# A minibinder against a bacterial monooxygenase, swap by swap

Our target was a bacterial antibiotic biosynthesis monooxygenase. Its binding site combined strands, a loop rich in hydrophobic side chains and a neighboring helical stretch, with several charged residues among them.

The target sequence: MILEHAILPVVPGREAEFEAAFAEALTIISGMPGFVDLTLSRSIETPNAYLLLVHWERVEDHDPGFREAPEYGRWRELLHGHYEPFPVVEHFRQVASIGMSSEPAGADAREPADADGIHPTSAAATR

The starting binder, 63 residues with three helices: GLSPEEREEYEEAKPRFRRSMAWQKELGRVTAPVRYYSEAMRAAEGDPEAEAAVLKEFFRRGP

The two are predicted to dock like this:
């Protein structure tokens, strides 16, 4: 599993417009081969800055996969005009994680599911 | 040579690219993509067609 990372500086005053465009863009990227999940977070300290985190099964699913797909044209049309300065993308390989999002593979293991009802099955995220 | 449309894109893209590189440097992000594009533009300096190709690649490969 590969993490795509970018800090997105949105033109000040266009944040609401950007968030609305991103909501539409989610339907595009969520259908792409190898897409796992996405988080868009807004900076508390710098309210026009956003953190984009996308998990892909393989780096090739993002580039060239998504980037050469017809759907990428609409993605660019929706989003790329909002950025100033234009951001740079990096990719990371996961080394360690601890999480609460998992689906039961069978009986409950020694996860803290009994305290908060969460099981260690993020099978979609770990394929 | 660049077509008139390509020349307009090139003239608009160069200052945008410079701001992007300067911003990454201010963030302390001297990463392989930042070095790649900075080096590619330096190697293309003085050749508008080569510079335009680098800029087109950079702005296409955004998030």
């Amino acid at each position: 599993m590969i993490l795509e990372h970018a800090i997105l500086p949105v033109v000040p005053g266009r944040e609401a417009e950007f968030e609305a465009a991103f909501a539409e863009a989610l339907t595009i990227i969520s259908g792409m081969p190898g897409f796992v999940d996405l988080t868009l977070s807004r900076s508390i300290e710098t309210p026009n800055a956003y953190l984009l985190l996308v998990h892909w099964e393989r780096v090739e699913d993002h580039d060239p996969g998504f980037r050469e797909a017809p759907e990428y044209g609409r993605w660019r049309e929706l989003l790329h005009g909002h950025y100033e300065p234009f951001p740079v993308v990096e990719h990371f390989r996961q080394v360690a994680s601890i999480g609460m999002s998992s689906e039961p593979a069978g009986a409950d293991a020694r996860e803290p599911a009994d305290a908060d009802g969460i099981h260690p099955t993020s099978a979609a995220a770990t394929r | 040579g660049l077509s008139p449309e390509e020349r307009e894109e090139y003239e608009e893209a160069k200052p945008r690219f410079r701001r992007s590189m300067a911003w990454q440097k201010e963030l302390g992000r001297v990463t392989a993509p930042v070095r790649y594009y900075s080096e590619a533009m330096r190697a293309a300096e003085g050749d508008p067609e080569a510079e335009a190709a680098v800029l087109k690649e950079f702005f296409r490969r955004g998030p």

Every structure and outcome here was computed, and none came from a measurement of binding.

At the start, the binder's helices gathered around target Phe86 and Val88, while its tail reached toward target Ala6, Leu8 and Val89. Each design made swaps in the parent sequence, meaning the best binder up to that point.

## The helices and their connecting loop

The first design was Glu8Ala/Arg18Gln/Arg42Glu, at three positions with no stable contact with the target. It was predicted to be tolerated, with essentially no change, and the parent sequence stayed. The new side chains did not engage the target either.

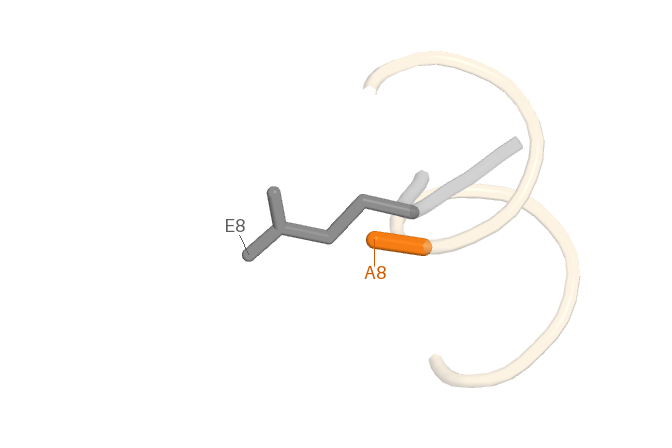
Glu8Ala, with the old side chain gray and the new one orange; target residues are blue in close-ups, but none is near enough here. Each close-up shows one of several predicted models, with close polar atoms joined by dashes; the description keeps to bonds found in a majority of the models.

Next came Arg19Tyr, in the first helix, where the arginine formed a salt bridge with target Glu84. The result was a large predicted loss. The variant could not be placed reliably on the target. Tyrosine has no positive charge to offer a glutamate, so losing the ion pair was a likely cause.

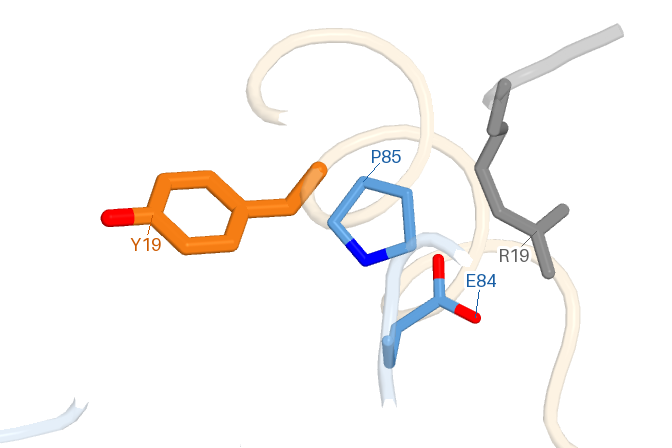
Arg19Tyr laid onto the earlier pose, beside target Glu84 and Pro85.

Glu39Arg reversed a charge in the second helix, at a position that had no steady partner on the target. It came out ahead in the prediction and joined the parent sequence. The arginine found no partner either, so the contacts did not explain the gain.

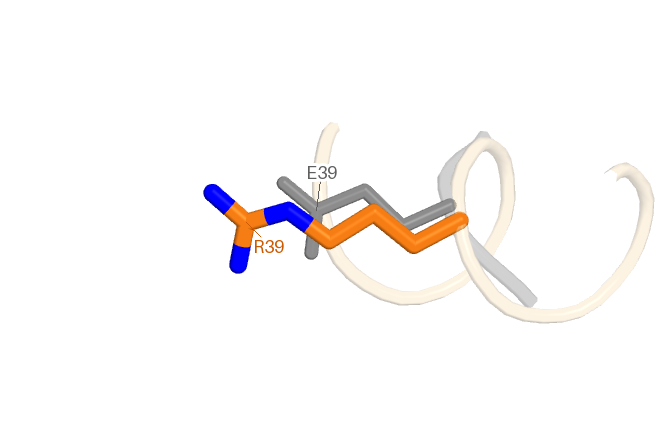
Glu39Arg, with no target residue close enough to draw.

Glu26Ala/Val30Glu changed two more residues without lasting target contacts, in the first helix and the loop after it. Predicted affinity increased, and both swaps were carried forward. Neither made a new contact. Alanine's preference for helices may have helped, but the two swaps were never separated.

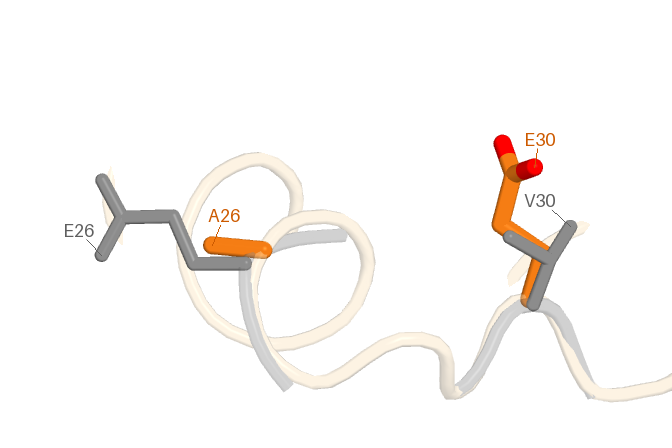
Glu26Ala/Val30Glu, with no target residue within drawing range.

## The third helix and the tail

Phe58Ile/Arg60Gly took us to the third helix. Binder Phe58 lay against target Phe86 and Val88. Binder Arg60 rested on target Tyr72 and Arg76, with hydrogen bonds to Tyr72 and the backbone of target Arg67. This design underperformed badly in silico. The isoleucine only grazed target Phe86, and the glycine kept just the backbone bond to target Tyr72. Both swaps removed packing surface, and glycine may also have loosened the helix.

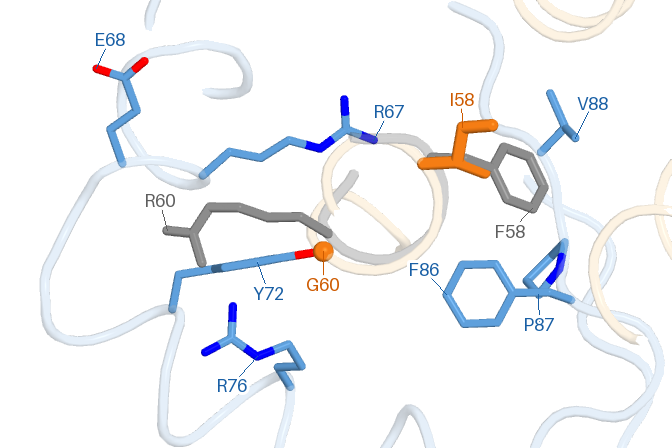
Phe58Ile/Arg60Gly among target Arg67, Tyr72, Arg76, Phe86 and Val88.

Phe58Tyr/Pro63Val changed that same phenylalanine along with the binder's terminal proline. The proline nestled among target Ala6, Leu8, Tyr83, Pro87 and Val89, and its backbone hydrogen-bonded to target His80 and Tyr83. Predicted affinity decreased sharply. The tyrosine preserved the ring's packing, but the valine lost target Tyr83, and binder Trp23 came away from target Ile7 and Pro87. A reseated tail may have disturbed the wider interface.

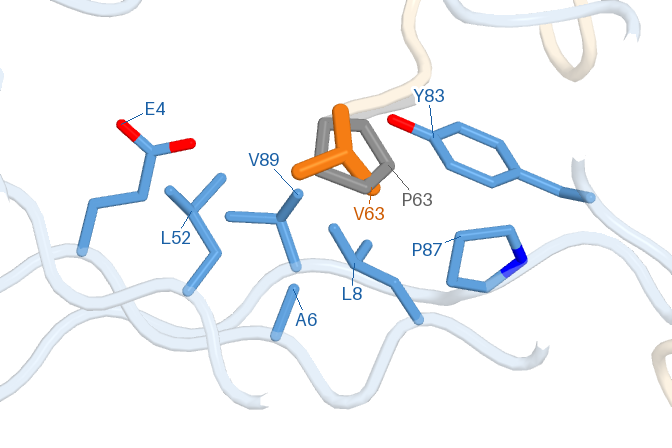
Pro63Val among target Ala6, Leu8, Tyr83, Pro87 and Val89.

What about Pro63Ile alone, in that same pocket? It was predicted to be severely damaging. The isoleucine reached target Leu52 but lost target Ala6 and the backbone bond to target Tyr83, while binder Trp23, Pro33 and Arg60 each gave up a contact. Hydrophobicity was apparently not enough. Proline's compact ring also restrains the backbone, which probably helped to seat the tail.

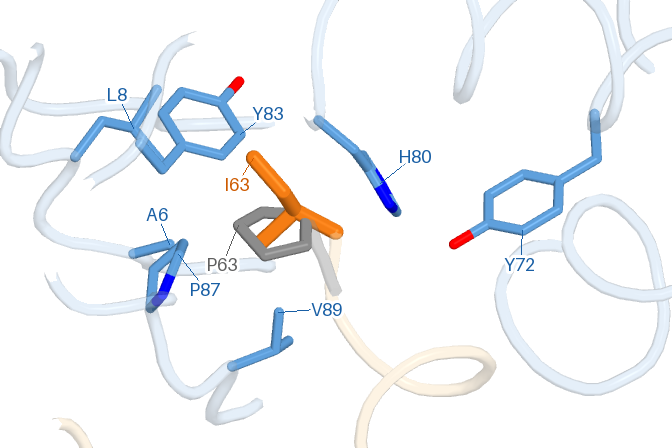
Pro63Ile with target Ala6, Leu8, His80, Tyr83 and Val89.

Gln24Tyr/Pro33Leu/Pro63Ile combined the pocket swap with larger side chains at two positions that touched target Val88. It came out far behind in the prediction. No dependable binding arrangement emerged, and since Pro63Ile had caused a large loss alone, the other two swaps could not be judged.

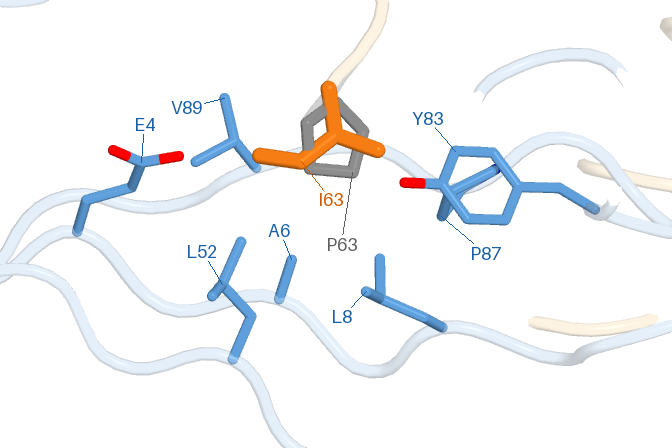
Pro63Ile near target Ala6, Leu8, Leu52, Tyr83 and Val89.

In Met21Leu/Phe59Arg, the original methionine only brushed target Val88, while the phenylalanine leaned on target Phe86. The pair gave a large predicted loss. The leucine made no stable contact. The arginine still reached target Phe86, but binder Ser20 stopped packing there. I would suspect the exchange of an aromatic ring for a charge beside a hydrophobic residue, though it was not tested alone.

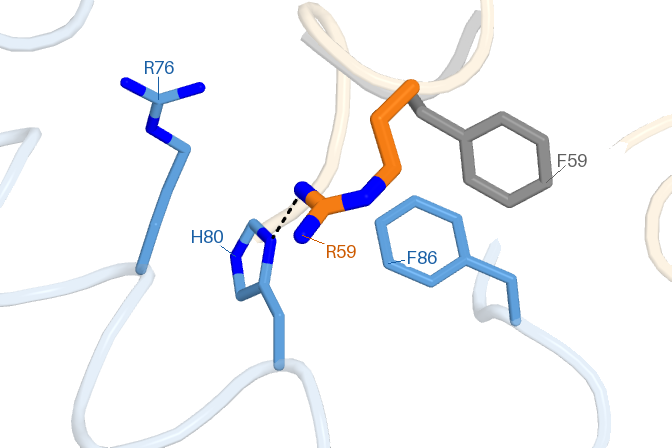
Phe59Arg, with the old binder laid onto the new pose, near target Arg76, His80 and Phe86.

Arg61Tyr/Pro63Trp put two aromatics into the tail. One replaced the pocket proline, and the other an arginine that formed a salt bridge with target Asp63 and lay along target Arg67. Predicted affinity decreased steeply. The modelling settled on no trustworthy placement, so a lost salt bridge and an overfilled pocket remained only plausible explanations.

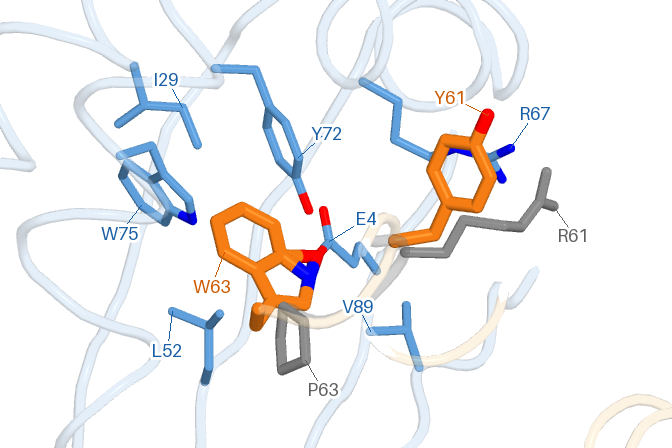
Arg61Tyr/Pro63Trp near target Leu52, Arg67, Tyr72, Trp75 and Val89.

Phe58Tyr/Arg60Ala/Arg61Lys altered the ring on target Phe86 and Val88, plus the arginines facing target Tyr72 and Asp63. It underperformed in silico, though less drastically. The lysine kept the salt bridge, and the tyrosine added a hydrogen bond to the backbone of target Phe86. The alanine retained only its backbone bond to target Tyr72, making the missing arginine side chain a reasonable suspect.

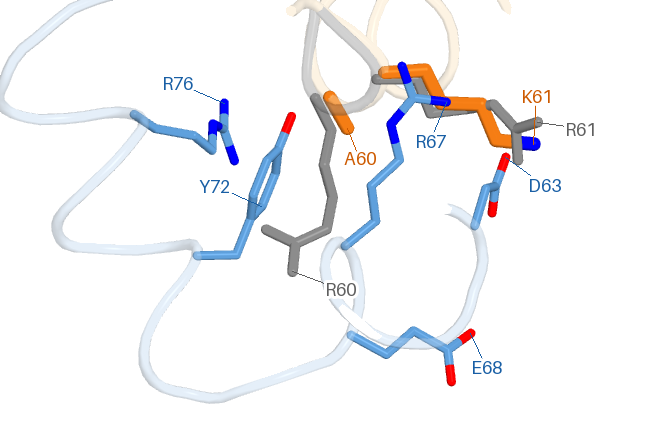
Arg60Ala/Arg61Lys beside target Asp63, Arg67, Tyr72 and Arg76.

Phe58Tyr/Arg60Tyr/Gly62Gln revisited two of those positions and added the tail glycine, whose backbone bonded to target Tyr72. The combination was predicted to be highly damaging. Yet binder Tyr60 kept the arginine's contacts, Gln62 reached target Phe86, Pro87 and Val89, and binder Arg16 gained a salt bridge to target Glu84. Meanwhile, binder Pro63 stopped packing against target Tyr83 and Pro87. The added contacts seemingly could not make up for a poorer fit in the pocket.

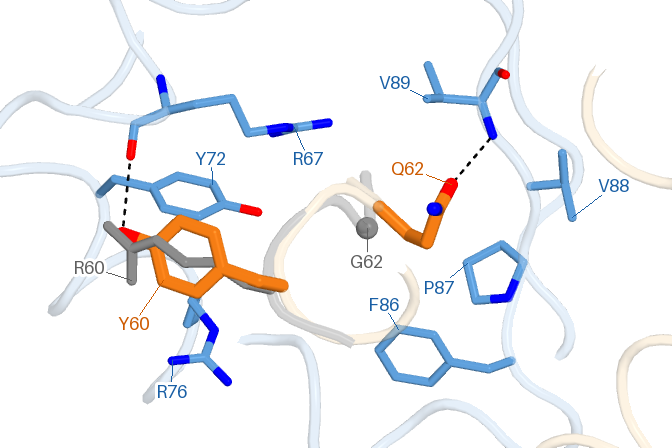
Arg60Tyr/Gly62Gln with target Arg67, Tyr72, Arg76, Phe86, Pro87 and Val89.

Glu11Asp/Gly62Ala/Pro63Ile changed a residue outside the interface, that same glycine and the pocket proline. It came out far behind in the prediction. The aspartate stayed out of contact, the alanine traded the bond to target Tyr72 for packing on target Phe86, and the isoleucine packed only against target Leu8 and Val89. The proline swap could have accounted for this by itself.

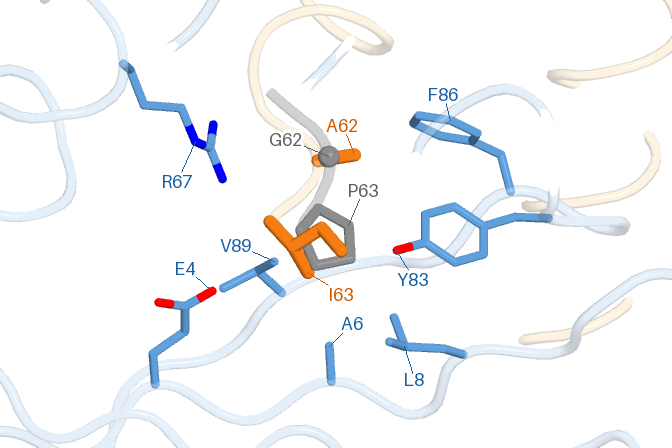
Gly62Ala/Pro63Ile near target Ala6, Leu8, Tyr83, Phe86 and Val89.

Arg18Glu/Lys56Glu/Pro63Val reversed two charges that had no steady target partners and put valine in the proline's pocket. A large predicted loss followed. Neither glutamate engaged the target. The valine kept most pocket contacts but no longer packed against target Tyr83, and binder Trp23 and Arg60 lost contacts too. Again, the tail looked the likeliest cause.

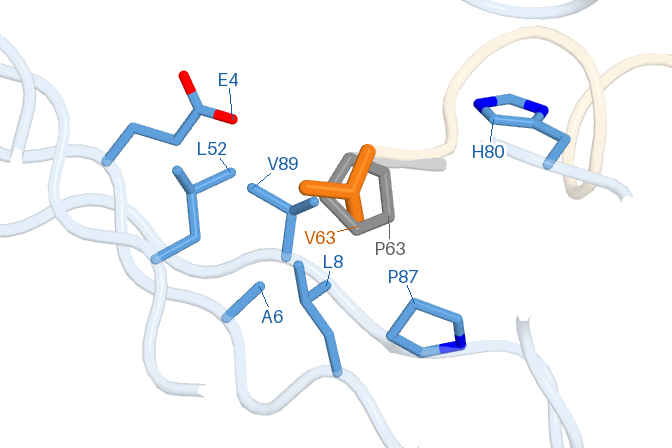
Pro63Val among target Ala6, Leu8, Leu52, His80, Pro87 and Val89.

## Around the target's hydrophobic loop

Gln24Trp/Pro33Trp introduced tryptophans at two binder positions resting on target Val88. The design underperformed heavily in silico. Binder Trp24 touched target Pro87 and Val88, but its neighbor Trp23 lost target Pro87, and binder Trp33 met target Pro120 instead of Val88. There may have been too little room for both rings.

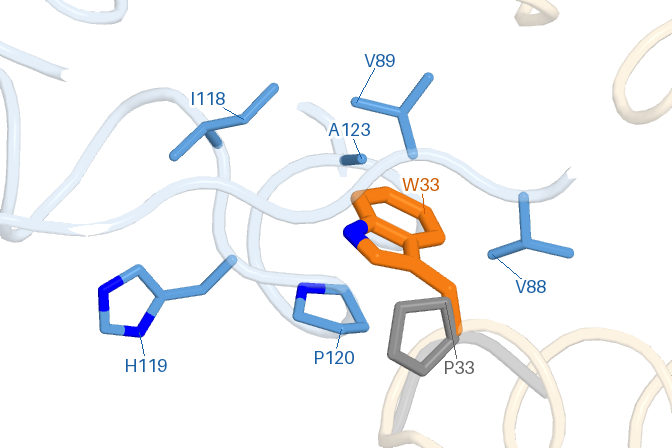
Pro33Trp, with the old binder laid onto the new pose, near target Val88, Val89 and Pro120.

Glu8Ala/Arg18Glu/Ser38Ala changed three helix residues, none in steady contact with the target. It was predicted to be advantageous and became the parent sequence. The new residues also stayed out of contact, leaving helix stability or overall charge as possible reasons. The first two swaps had appeared in other combinations, but no design isolated any of the three.

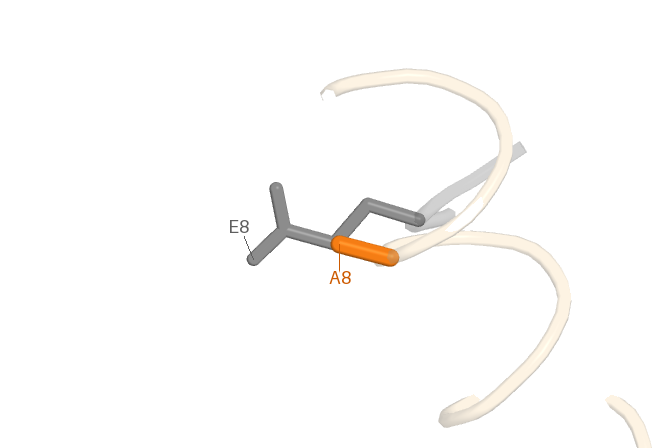
Glu8Ala, with no target residue near enough to show.

Arg19Lys/Gly62Ser made two modest changes, at the salt bridge to target Glu84 and the glycine bonded to target Tyr72. Predicted affinity decreased greatly. Both interactions survived, but the serine now pressed on target Phe86, binder Pro63 lost its packing on target Tyr83, and binder Trp23 lost target Pro87. Even a small side chain may have crowded the tail, although the lysine could also have contributed.

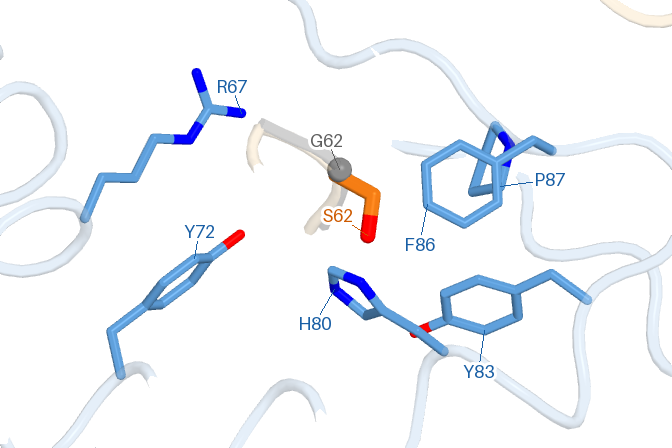
Gly62Ser with target Tyr72, His80, Tyr83, Phe86 and Pro87.

## The interface as a whole

The best design carried Glu8Ala/Arg18Glu/Glu26Ala/Val30Glu/Ser38Ala/Glu39Arg. It came out far ahead of the start in the prediction, with a confidently modelled interface.

Its sequence: GLSPEERAEYEEAKPRFERSMAWQKALGRETAPVRYYARAMRAAEGDPEAEAAVLKEFFRRGP

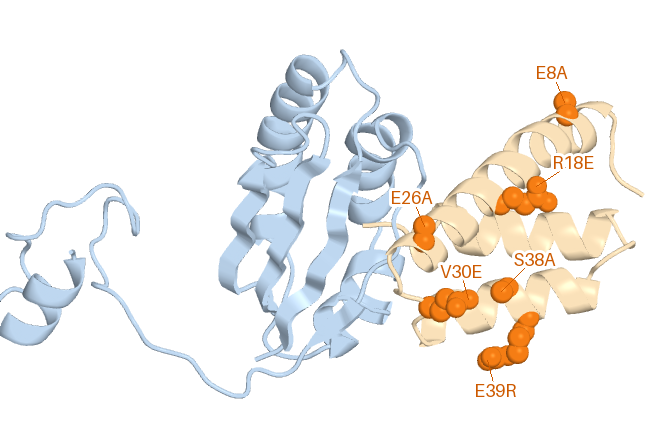
The final complex, with the target pale blue, the binder pale orange and side chains that differ from the start as orange spheres.

So what did this target want? The predictions favored keeping the contact residues and tuning positions outside the interface, where all the retained swaps lay. In the binder's tail, they favored proline at 63 for the hydrophobic pocket, glycine at 62, and a positive side chain at 61 facing target Asp63. In the helices, they favored arginine at 19 for target Glu84, arginine at 60 beside target Tyr72 and Arg76, and phenylalanines at 58 and 59 against target Phe86. Of these positions, only 19 and 63 were tested alone.

Binder Ser20 bonded to the backbone of target Phe86, binder Trp23 and Val34 supplied hydrophobic packing, and binder Arg29 paired with target Glu90, though none of these was varied. On this evidence, the things to avoid were replacing the terminal proline, adding a side chain at 62, removing the charge at 19, trimming or charging the third helix's packing residues, and crowding target Val88 with bulky rings.